The binder in this series, a 94-residue minibinder, covers a chemically mixed surface of a GNAT family N-acetyltransferase. On one side, the target's helices present aromatic and aliphatic side chains among small polar ones. On the other, its strands and their neighboring loops carry acidic residues, a lysine and some nonpolar patches. Every structure and outcome here comes from computation, and no binding has been measured.

The target's sequence is: MNYKIDNINKSEYKEVADVWEASVRATHHFLKEEDIAYFKPLILNTYLDAVELKCIKINHKIVGFLGVAEENLEMLFIHPEYRGKKVGKALLEYSIDKLNVDKVDVNEQNEQAVGFYQHFGFKTINRSELDATGKPYPILHMQLNNTL

The starting binder's sequence is: RELSPAERDYLRRERAFRVRAVIKQARRERAEGEPGVFAPLSPEQRERLYDRVEAGMTPDDADEILAEFADIFRIIRENHPGFPAFSLLLQAAQ

Modelled complex:
Amino acid sequence: MNYKIDNINKSEYKEVADVWEASVRATHHFLKEEDIAYFKPLILNTYLDAVELKCIKINHKIVGFLGVAEENLEMLFIHPEYRGKKVGKALLEYSIDKLNVDKVDVNEQNEQAVGFYQHFGFKTINRSELDATGKPYPILHMQLNNTL
Amino acid sequence: RELSPAERDYLRRERAFRVRAVIKQARRERAEGEPGVFAPLSPEQRERLYDRVEAGMTPDDADEILAEFADIFRIIRENHPGFPAFSLLLQAAQ
């Protein structure tokens, strides 16, 4: 299945934040409702402006999106109703082929995400015991393309 | 104690993101006239932050800004540990 990769305009940021919310509710069960309500305006008003955005649409609706900065894949979120339909695969491949992504930093405890990136050839090249805020949430620094 | 190149890059990107987030939040709260994330700051601390933002705060100077405003960033982290949540921006999907 070949998906078309579209740009995201600022007028679409509300829809993107809704996709983020749906994805997080389905995959991050440790987040409470008030946490999601706290983060959603930050996604909408701040975080989406920090990255280059691309999306996939089905029936004129955004069903998944990516955010890239400096060859790092910073965001990849898929609406839960469209999981298992290779939307994430298509977005990741686009990021690699067209946006020159070769790095991702992922929480070690997010085993599904680690497995997804490993499946596409990313390998852990280093590990931080602490996340960027100094908390004990280990980060795997993963890179595509073996230089051995 | 030595950080790998990958760790240095990750932390550099996080620091830049934190500054960008603070700039956007400061502009929003100033425009709205209601404190939110910055409510725990003293009036003097908020004025310092807002003045620096207006003078041209940029993520390109993130290390300098984080050092200059270490007191403010500590208070924000203590009162709003999820702001900005750099680690919540990365989610893999299948």
């Amino acid at each position: 299945m070949n998906y078309k990769i579209d740009n995201i305009n600022k007028s679409e940021y509300k829809e993107v934040a809704d996709v983020w919310e749906a994805s997080v509710r389905a995959t991050h069960h440790f987040l409470k409702e008030e946490d999601i309500a706290y983060f959603k305006p930050l996604i909408l008003n701040t975080y989406l402006d920090a990255v280059e955005l691309k999306c996939i649409k089905i029936n004129h609706k955004i069903v998944g999106f990516l955010g890239v900065a400096e060859e790092n894949l910073e965001m990849l979120f898929i609406h839960p109703e469209y999981r298992g339909k290779k939307v994430g695969k298509a977005l990741l491949e686009y990021s690699i082929d067209k946006l020159n992504v070769d790095k991702v930093d992922v929480n070690e405890q997010n085993e599904q995400a680690v497995g997804f990136y490993q499946h596409f050839g990313f390998k852990t090249i280093n590990r931080s015991e602490l996340d960027a805020t100094g908390k004990p949430y280990p980060i795997l620094h993963m890179q595509l393309n073996n230089t051995l | 104690r030595e950080l790998s190149p990958a760790e240095r890059d990750y932390l550099r990107r996080e620091r830049a993101f934190r500054v960008r987030a603070v700039i956007k939040q400061a502009r929003r709260e100033r425009a709205e006239g209601e404190p939110g994330v910055f409510a725990p700051l003293s009036p003097e601390q908020r004025e310092r932050l807002y003045d620096r933002v207006e003078a041209g705060m940029t993520p390109d100077d993130a290390d300098e800004i984080l050092a200059e405003f270490a007191d403010i960033f500590r208070i924000i982290r203590e009162n709003h540990p999820g702001f900005p949540a750099f680690s919540l921006l990365l989610q893999a999907a299948q």

The starting design has no reliably predicted position on the target. Each candidate edits the best design so far and is compared with it.

## Candidate 1: R12->M

R12->M, in the binder's first helix, is inferior by the score. The edit trades a positive charge for a flexible nonpolar chain. Neither version can be placed on the target with confidence, so there are no contacts to explain the difference. The binder keeps R12.

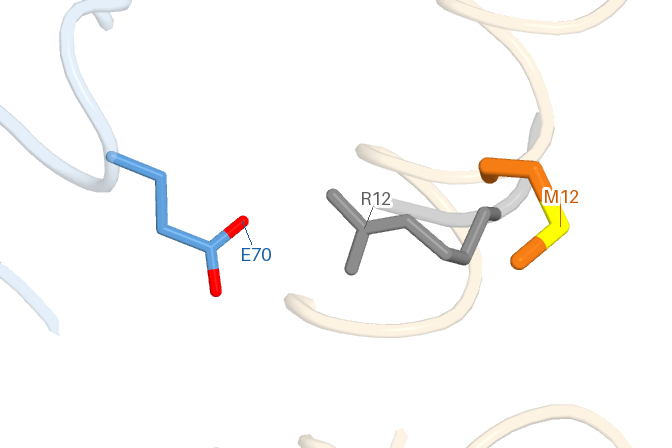
R12->M is shown with target E70, with the old side chain in gray, the new one in orange and the target in blue. Dashes in these pictures mark polar contacts in a single prediction; a bond that most other predictions lack is treated as absent in the text.

## Candidate 2: A21->L

With A21->L, also in helix 1, the design is expected to be a stronger binder. It now takes a well-defined position, with the leucine resting against target Y47. Alanine offers only a methyl group, and leucine's longer, branched chain probably supplies a hydrophobic anchor against the tyrosine ring. This candidate becomes the best design so far.

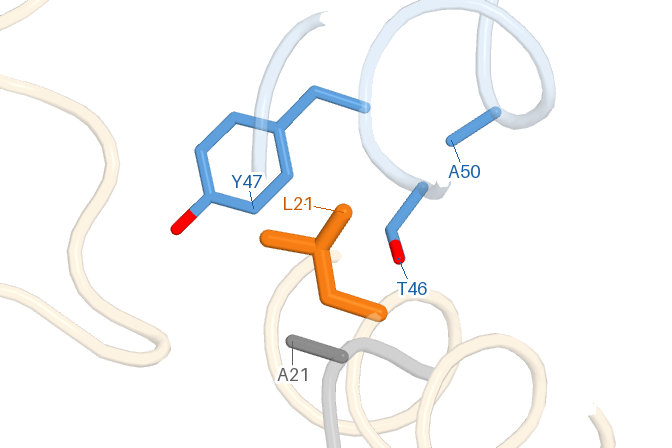
A21->L is shown with target T46, Y47 and A50.

## Candidate 3: A92->G

A92->G, in the loop at the binder's C-terminal end, leaves the score essentially unchanged. The alanine sits against target A113, whereas glycine only grazes that residue and its surroundings. Binder Q91 gains a backbone hydrogen bond to target Y117, while binder R13 comes near the like-charged target K103. These changes may offset one another, and A92 stays.

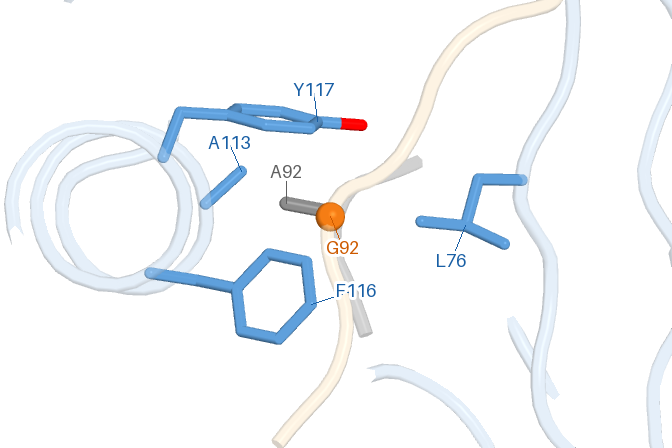
A92->G is shown with target L76, A113, F116 and Y117.

## Candidate 4: L21->W

The helix 1 edit L21->W is computed to be unfavorable. Leucine lies against target Y47, but with tryptophan the binder's placement becomes uncertain again. Since alanine also does worse here, the site seems to suit a medium-sized hydrophobic group, and the rigid indole may be too bulky. L21 is retained.

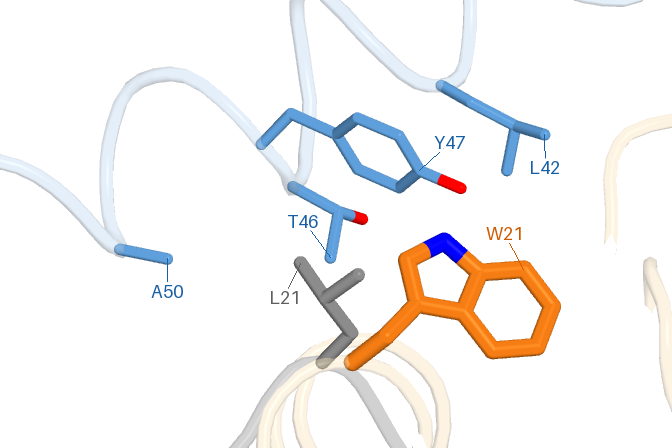
L21->W, laid onto the earlier design's pose, is shown with target L42, T46, Y47 and A50.

## Candidate 5: K24->I/L90->A

The pair K24->I/L90->A is far superior by the score. In helix 1, lysine touches only target D49, while isoleucine also reaches target T46 and A50, whose methyl groups suit a nonpolar partner. In helix 4, leucine lies against the acidic target residues E74 and D105, while alanine just brushes target L76, F77 and D105. Among other shifts, binder D9 gains a salt bridge to target K103, and binder R13 loses one to target D105.

Better packing at position 24 or less crowding at position 90 could account for the gain, and this candidate alone cannot separate them. Both edits are carried forward.

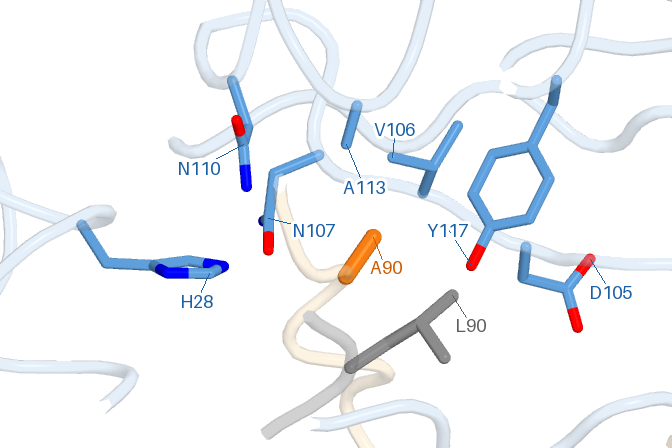
L90->A is shown with target H28, D105, V106, N107, N110, A113 and Y117.

## Candidate 6: F17->M

F17->M, in helix 1, is computed to be favorable. Phenylalanine contacts target A50, V51, A69 and E74, and methionine keeps only E74. Elsewhere, binder R13 regains its salt bridge to target D105, and binder A6 and E14 meet target I125 and A132, respectively. Binder D9 loses its bridge to target K103, but binder D60 no longer sits near the like-charged target E70. The flexible methionine may let the whole helix seat better, even though it touches less itself. M17 is kept.

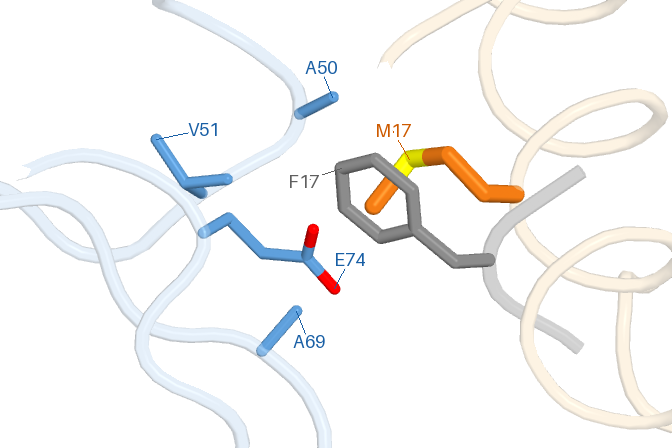
F17->M is shown with target A50, V51, A69 and E74.

## Candidate 7: Q91->R

Q91->R, in the binder's final loop, is computed to be about neutral. Glutamine makes only glancing contacts. Arginine lies along target E74 and D105, forms a salt bridge with E74, and hydrogen-bonds to the backbone of target L73 and D105. Ordering a long charged chain and stripping water from it may cost as much as these bonds return. Q91 remains.

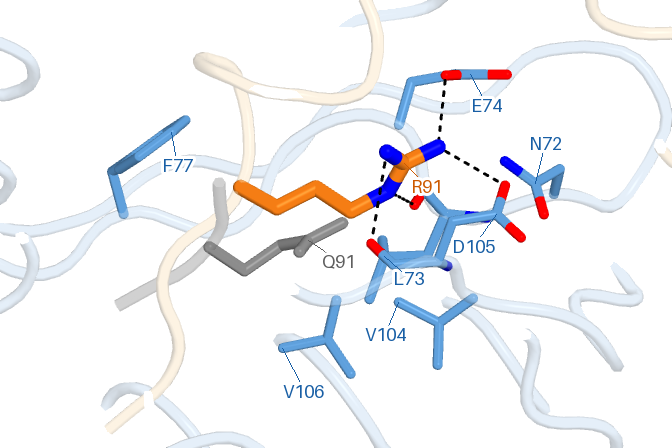
Q91->R is shown with target residues including L73, E74 and D105.

## Candidate 8: Y10->W/Q91->R

Y10->W/Q91->R scores about level with the best design so far. In helix 1, tryptophan keeps tyrosine's contacts with target D105 and H141 and adds target S128, D131, A132 and I139. The loop arginine, replacing a loosely engaged glutamine, bridges to target E74 and D105. Because Q91->R alone also changes little, the larger ring appears tolerated without adding much. Neither edit is adopted.

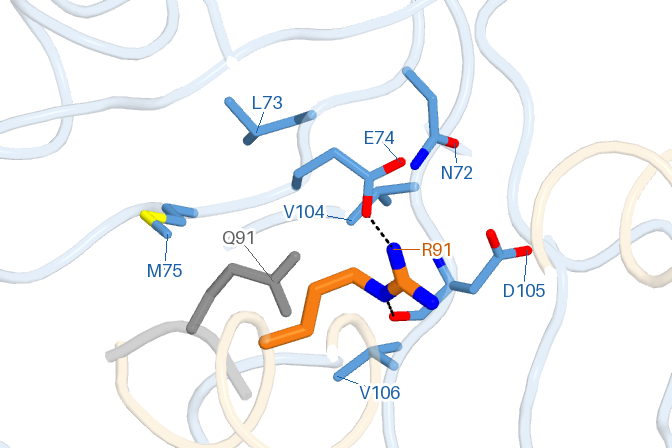
The Q91->R edit of this pair is shown with target residues including E74, M75 and D105.

## Candidate 9: P84->F

P84->F, in the loop before binder helix 4, yields what is expected to be a stronger binder. Both proline and phenylalanine merely skim target Y47, so direct contact does not explain it. Among the changes elsewhere, binder F83 shifts its packing from target Y47 to T46, and binder Y10 gains target A132 and I139. Releasing proline's backbone constraint may let the loop settle differently. F84 joins the best design so far.

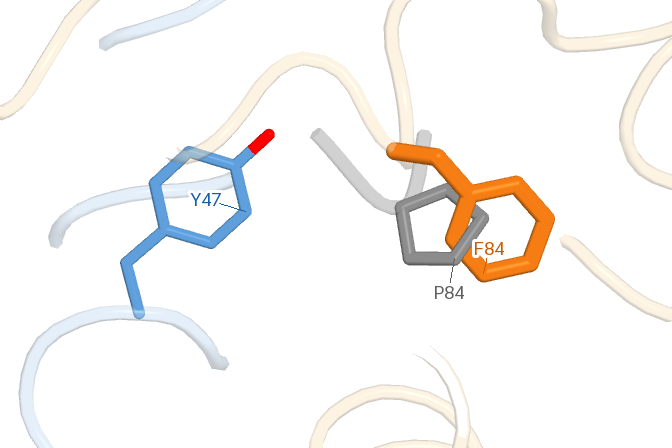
P84->F is shown with target Y47.

## Candidate 10: Y10->A

Y10->A, in helix 1, is inferior by the score. Tyrosine spreads over target D105, A132, I139 and H141 and hydrogen-bonds to the A132 backbone, while alanine holds no lasting contact. Nearby, binder S4 and A6 lose their contacts with target N126 and I125, and binder R13 loses its bridge to target D105. A methyl group is probably too short to reach this patch, and Y10 stays.

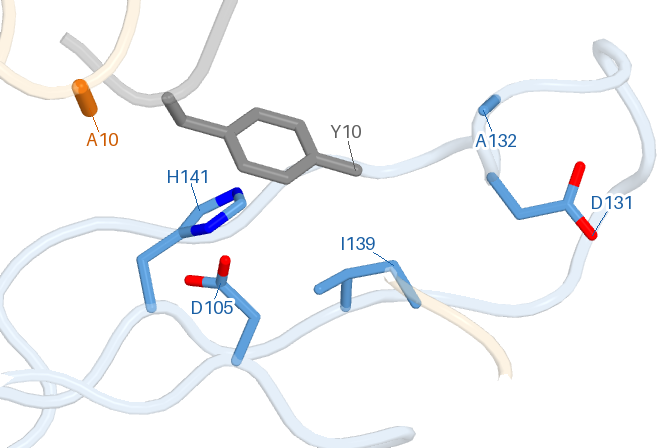
Y10->A is shown with target D105, D131, A132, I139 and H141.

## Candidate 11: R18->F

The design with R18->F, in helix 1, is expected to be a weaker binder. Arginine hydrogen-bonds to the backbone of target A132. Phenylalanine has no side-chain donor and finds no stable partner, and binder F83 and A85 also lose their packing against target T46 and F39. The missing bond, the bulky ring or both may be responsible. R18 is kept.

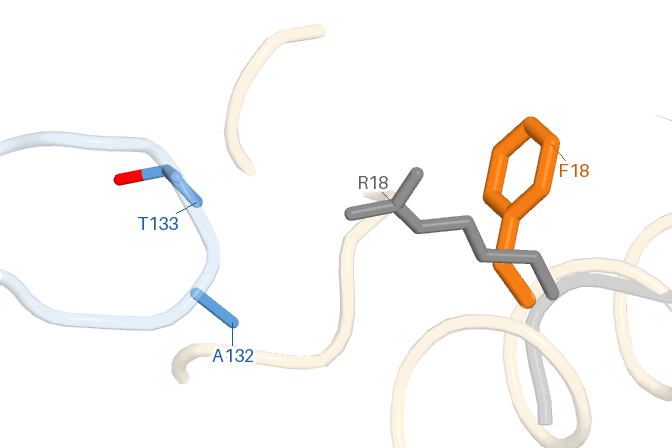
R18->F is shown with target A132 and T133.

## Candidate 12: F83->Q

The loop edit F83->Q is computed to be unfavorable. Phenylalanine rests on target L42 and T46 while its backbone hydrogen-bonds to target Y38 and Y47. Glutamine has only a hydrogen bond to Y38. Binder A85 also leaves target F39, and binder Y10 loses some packing. The ring probably holds the loop against this largely nonpolar patch better than an amide can, and F83 remains.

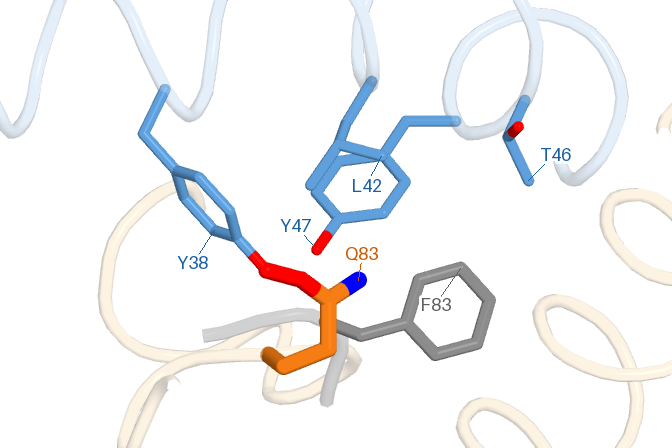
F83->Q is shown with target Y38, L42, T46 and Y47.

## Candidate 13: R18->S/G82->L

R18->S/G82->L makes no clear difference to the score. In helix 1, serine gives up arginine's hydrogen bond to target A132. In the loop, leucine adds packing against target D35, Y38 and F39 and keeps glycine's backbone bond to target Y47, but not the one to Y38. A loss and a gain may cancel, or both edits may be nearly neutral. Neither is carried forward.

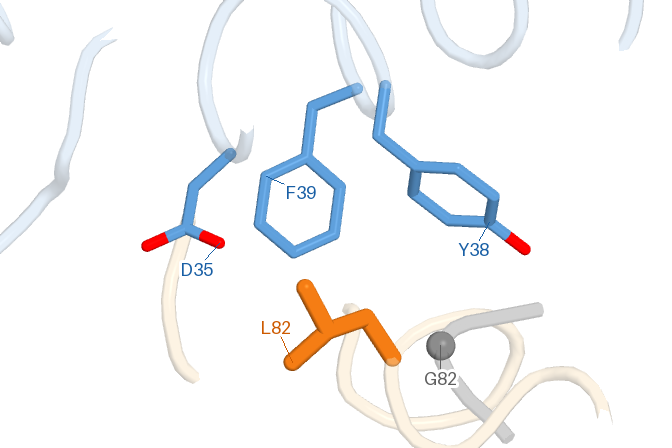
G82->L is shown with target D35, Y38 and F39.

## Candidate 14: I24->K

I24->K, which restores the starting residue in helix 1, is expected to give a much weaker binder. Lysine keeps contact with target D49 but loses isoleucine's packing against target T46 and A50. Although a positive charge beside an aspartate looks attractive, this site appears to reward nonpolar coverage. With binder A90 still in place, the result suggests that position 24 supplies much of the gain in candidate 5. I24 stays.

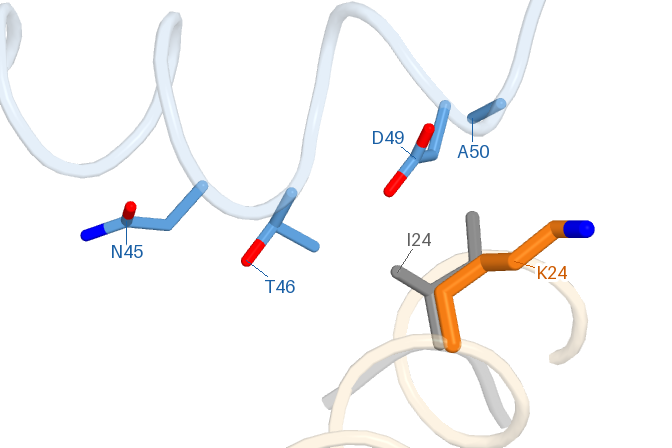
I24->K is shown with target N45, T46, D49 and A50.

## Candidate 15: R28->T

R28->T, further along helix 1, is inferior by the score. Arginine lies against target N45, which the shorter threonine hardly reaches, and binder A85 loses its contact with target F39. Reach may be what matters, though beta-branched threonine is also less suited to a helix. The binder retains R28.

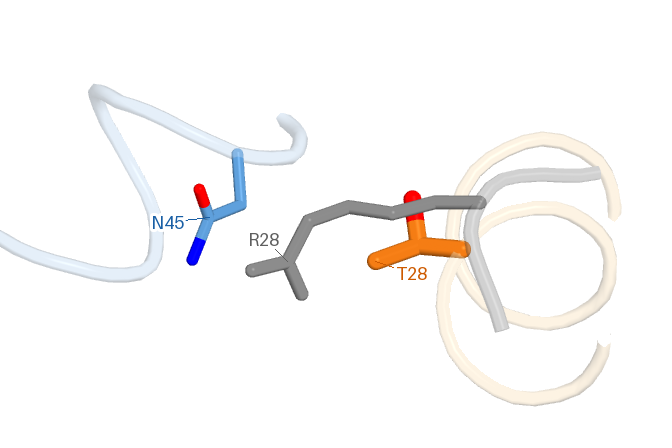
R28->T is shown with target N45.

## Candidate 16: Y10->R

With Y10->R in helix 1, predicted binding is about the same. Of tyrosine's partners, arginine keeps only target H141. Binder S4, A6 and R13 lose the same interactions as with Y10->A, so those losses alone are unlikely to explain alanine's result. Tyrosine, tryptophan and arginine are all long enough to reach target H141, which may be the main requirement. Y10 is left in place.

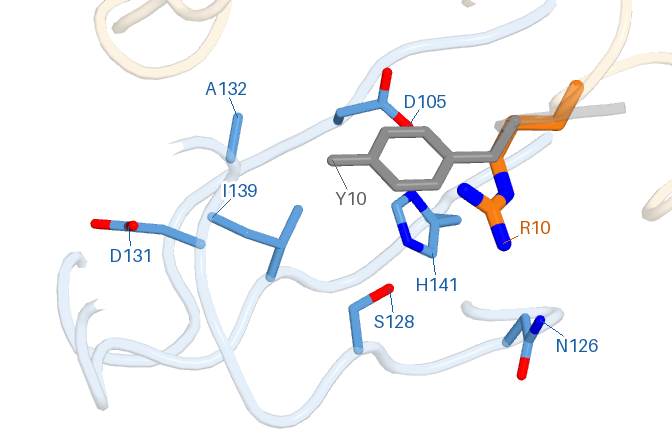
Y10->R is shown with target residues including D105, A132, I139 and H141.

## Candidate 17: R13->M

R13->M, in helix 1, is computed to be highly unfavorable. Arginine contacts target E70, N72 and K103, hydrogen-bonds to N72 and forms a salt bridge with target D105. Methionine keeps only the packing against N72 and K103, and binder Y10 loses its packing against target A132 and I139. The D105 bridge also disappears in candidates 5 and 16 without a net penalty, so the drop probably reflects the loss of arginine's combined interactions in this polar, acidic region. R13 is kept.

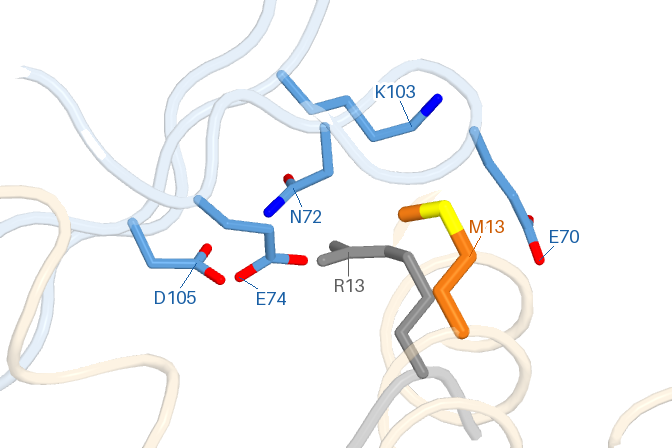
R13->M is shown with target E70, N72, E74, K103 and D105.

## Candidate 18: Q25->E

The helix 1 edit Q25->E is neither superior nor inferior by the score. Glutamine and glutamate are similar in shape, and both hydrogen-bond to target T46, which probably explains the tolerance. Binder L88 gains contact with target D131 while binder Y10 loses some packing, with little net effect. Q25 remains.

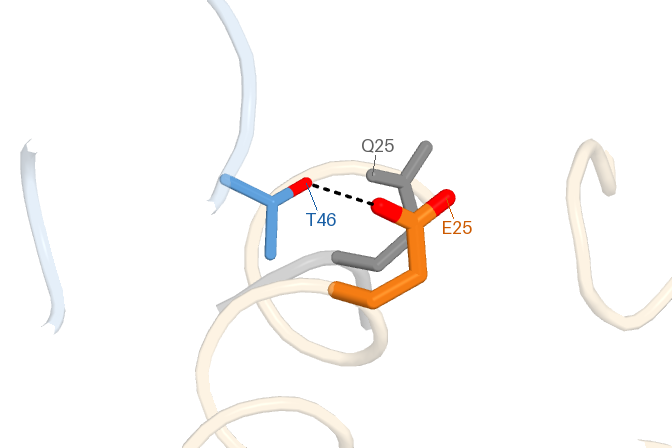
Q25->E is shown with target T46.

## The best design overall

Candidate 9 is the best design overall, differing from the start by F17->M/A21->L/K24->I/P84->F/L90->A. It is far superior to the start by the score, and its interface is predicted with confidence.

Its sequence is: RELSPAERDYLRRERAMRVRLVIIQARRERAEGEPGVFAPLSPEQRERLYDRVEAGMTPDDADEILAEFADIFRIIRENHPGFFAFSLLAQAAQ

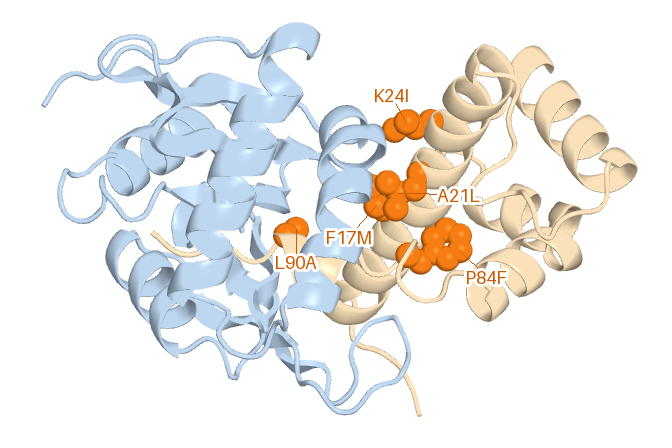
The whole final complex is shown with the target in pale blue, the binder in pale orange and the side chains that differ from the start as orange spheres.

## What this target wants from a binder

The predictions favor a long helix whose chemistry changes along with the surface beneath it. Against target T46, Y47 and A50, they favor medium-sized aliphatic side chains, leucine at binder position 21 and isoleucine at 24. Against the target's strands, they favor arginine at binder position 13, facing target N72 and D105, and a large side chain at position 10 that reaches target H141. On the same binder helix, methionine is preferred to phenylalanine at 17, arginine to phenylalanine at 18, and arginine to threonine at 28. Position 25 accepts either glutamine or glutamate.

The binder's C-terminal region supplies the rest of the modelled interface. Phenylalanine is favored at position 83, covering target L42 and T46, while the loop backbone bonds to target Y38 and Y47. Phenylalanine is also preferred to proline at binder position 84, apparently for indirect reasons. Binder F86 and L89 lie against the target's aromatic residues, though no edit tests them.

The predictions argue most strongly against lysine at binder position 24 and methionine at 13, and also against alanine or tryptophan at 21, alanine at 10, methionine at 12 and glutamine at 83. Extra contacts, even salt bridges such as those from arginine at 91, do not by themselves make for a stronger predicted binder.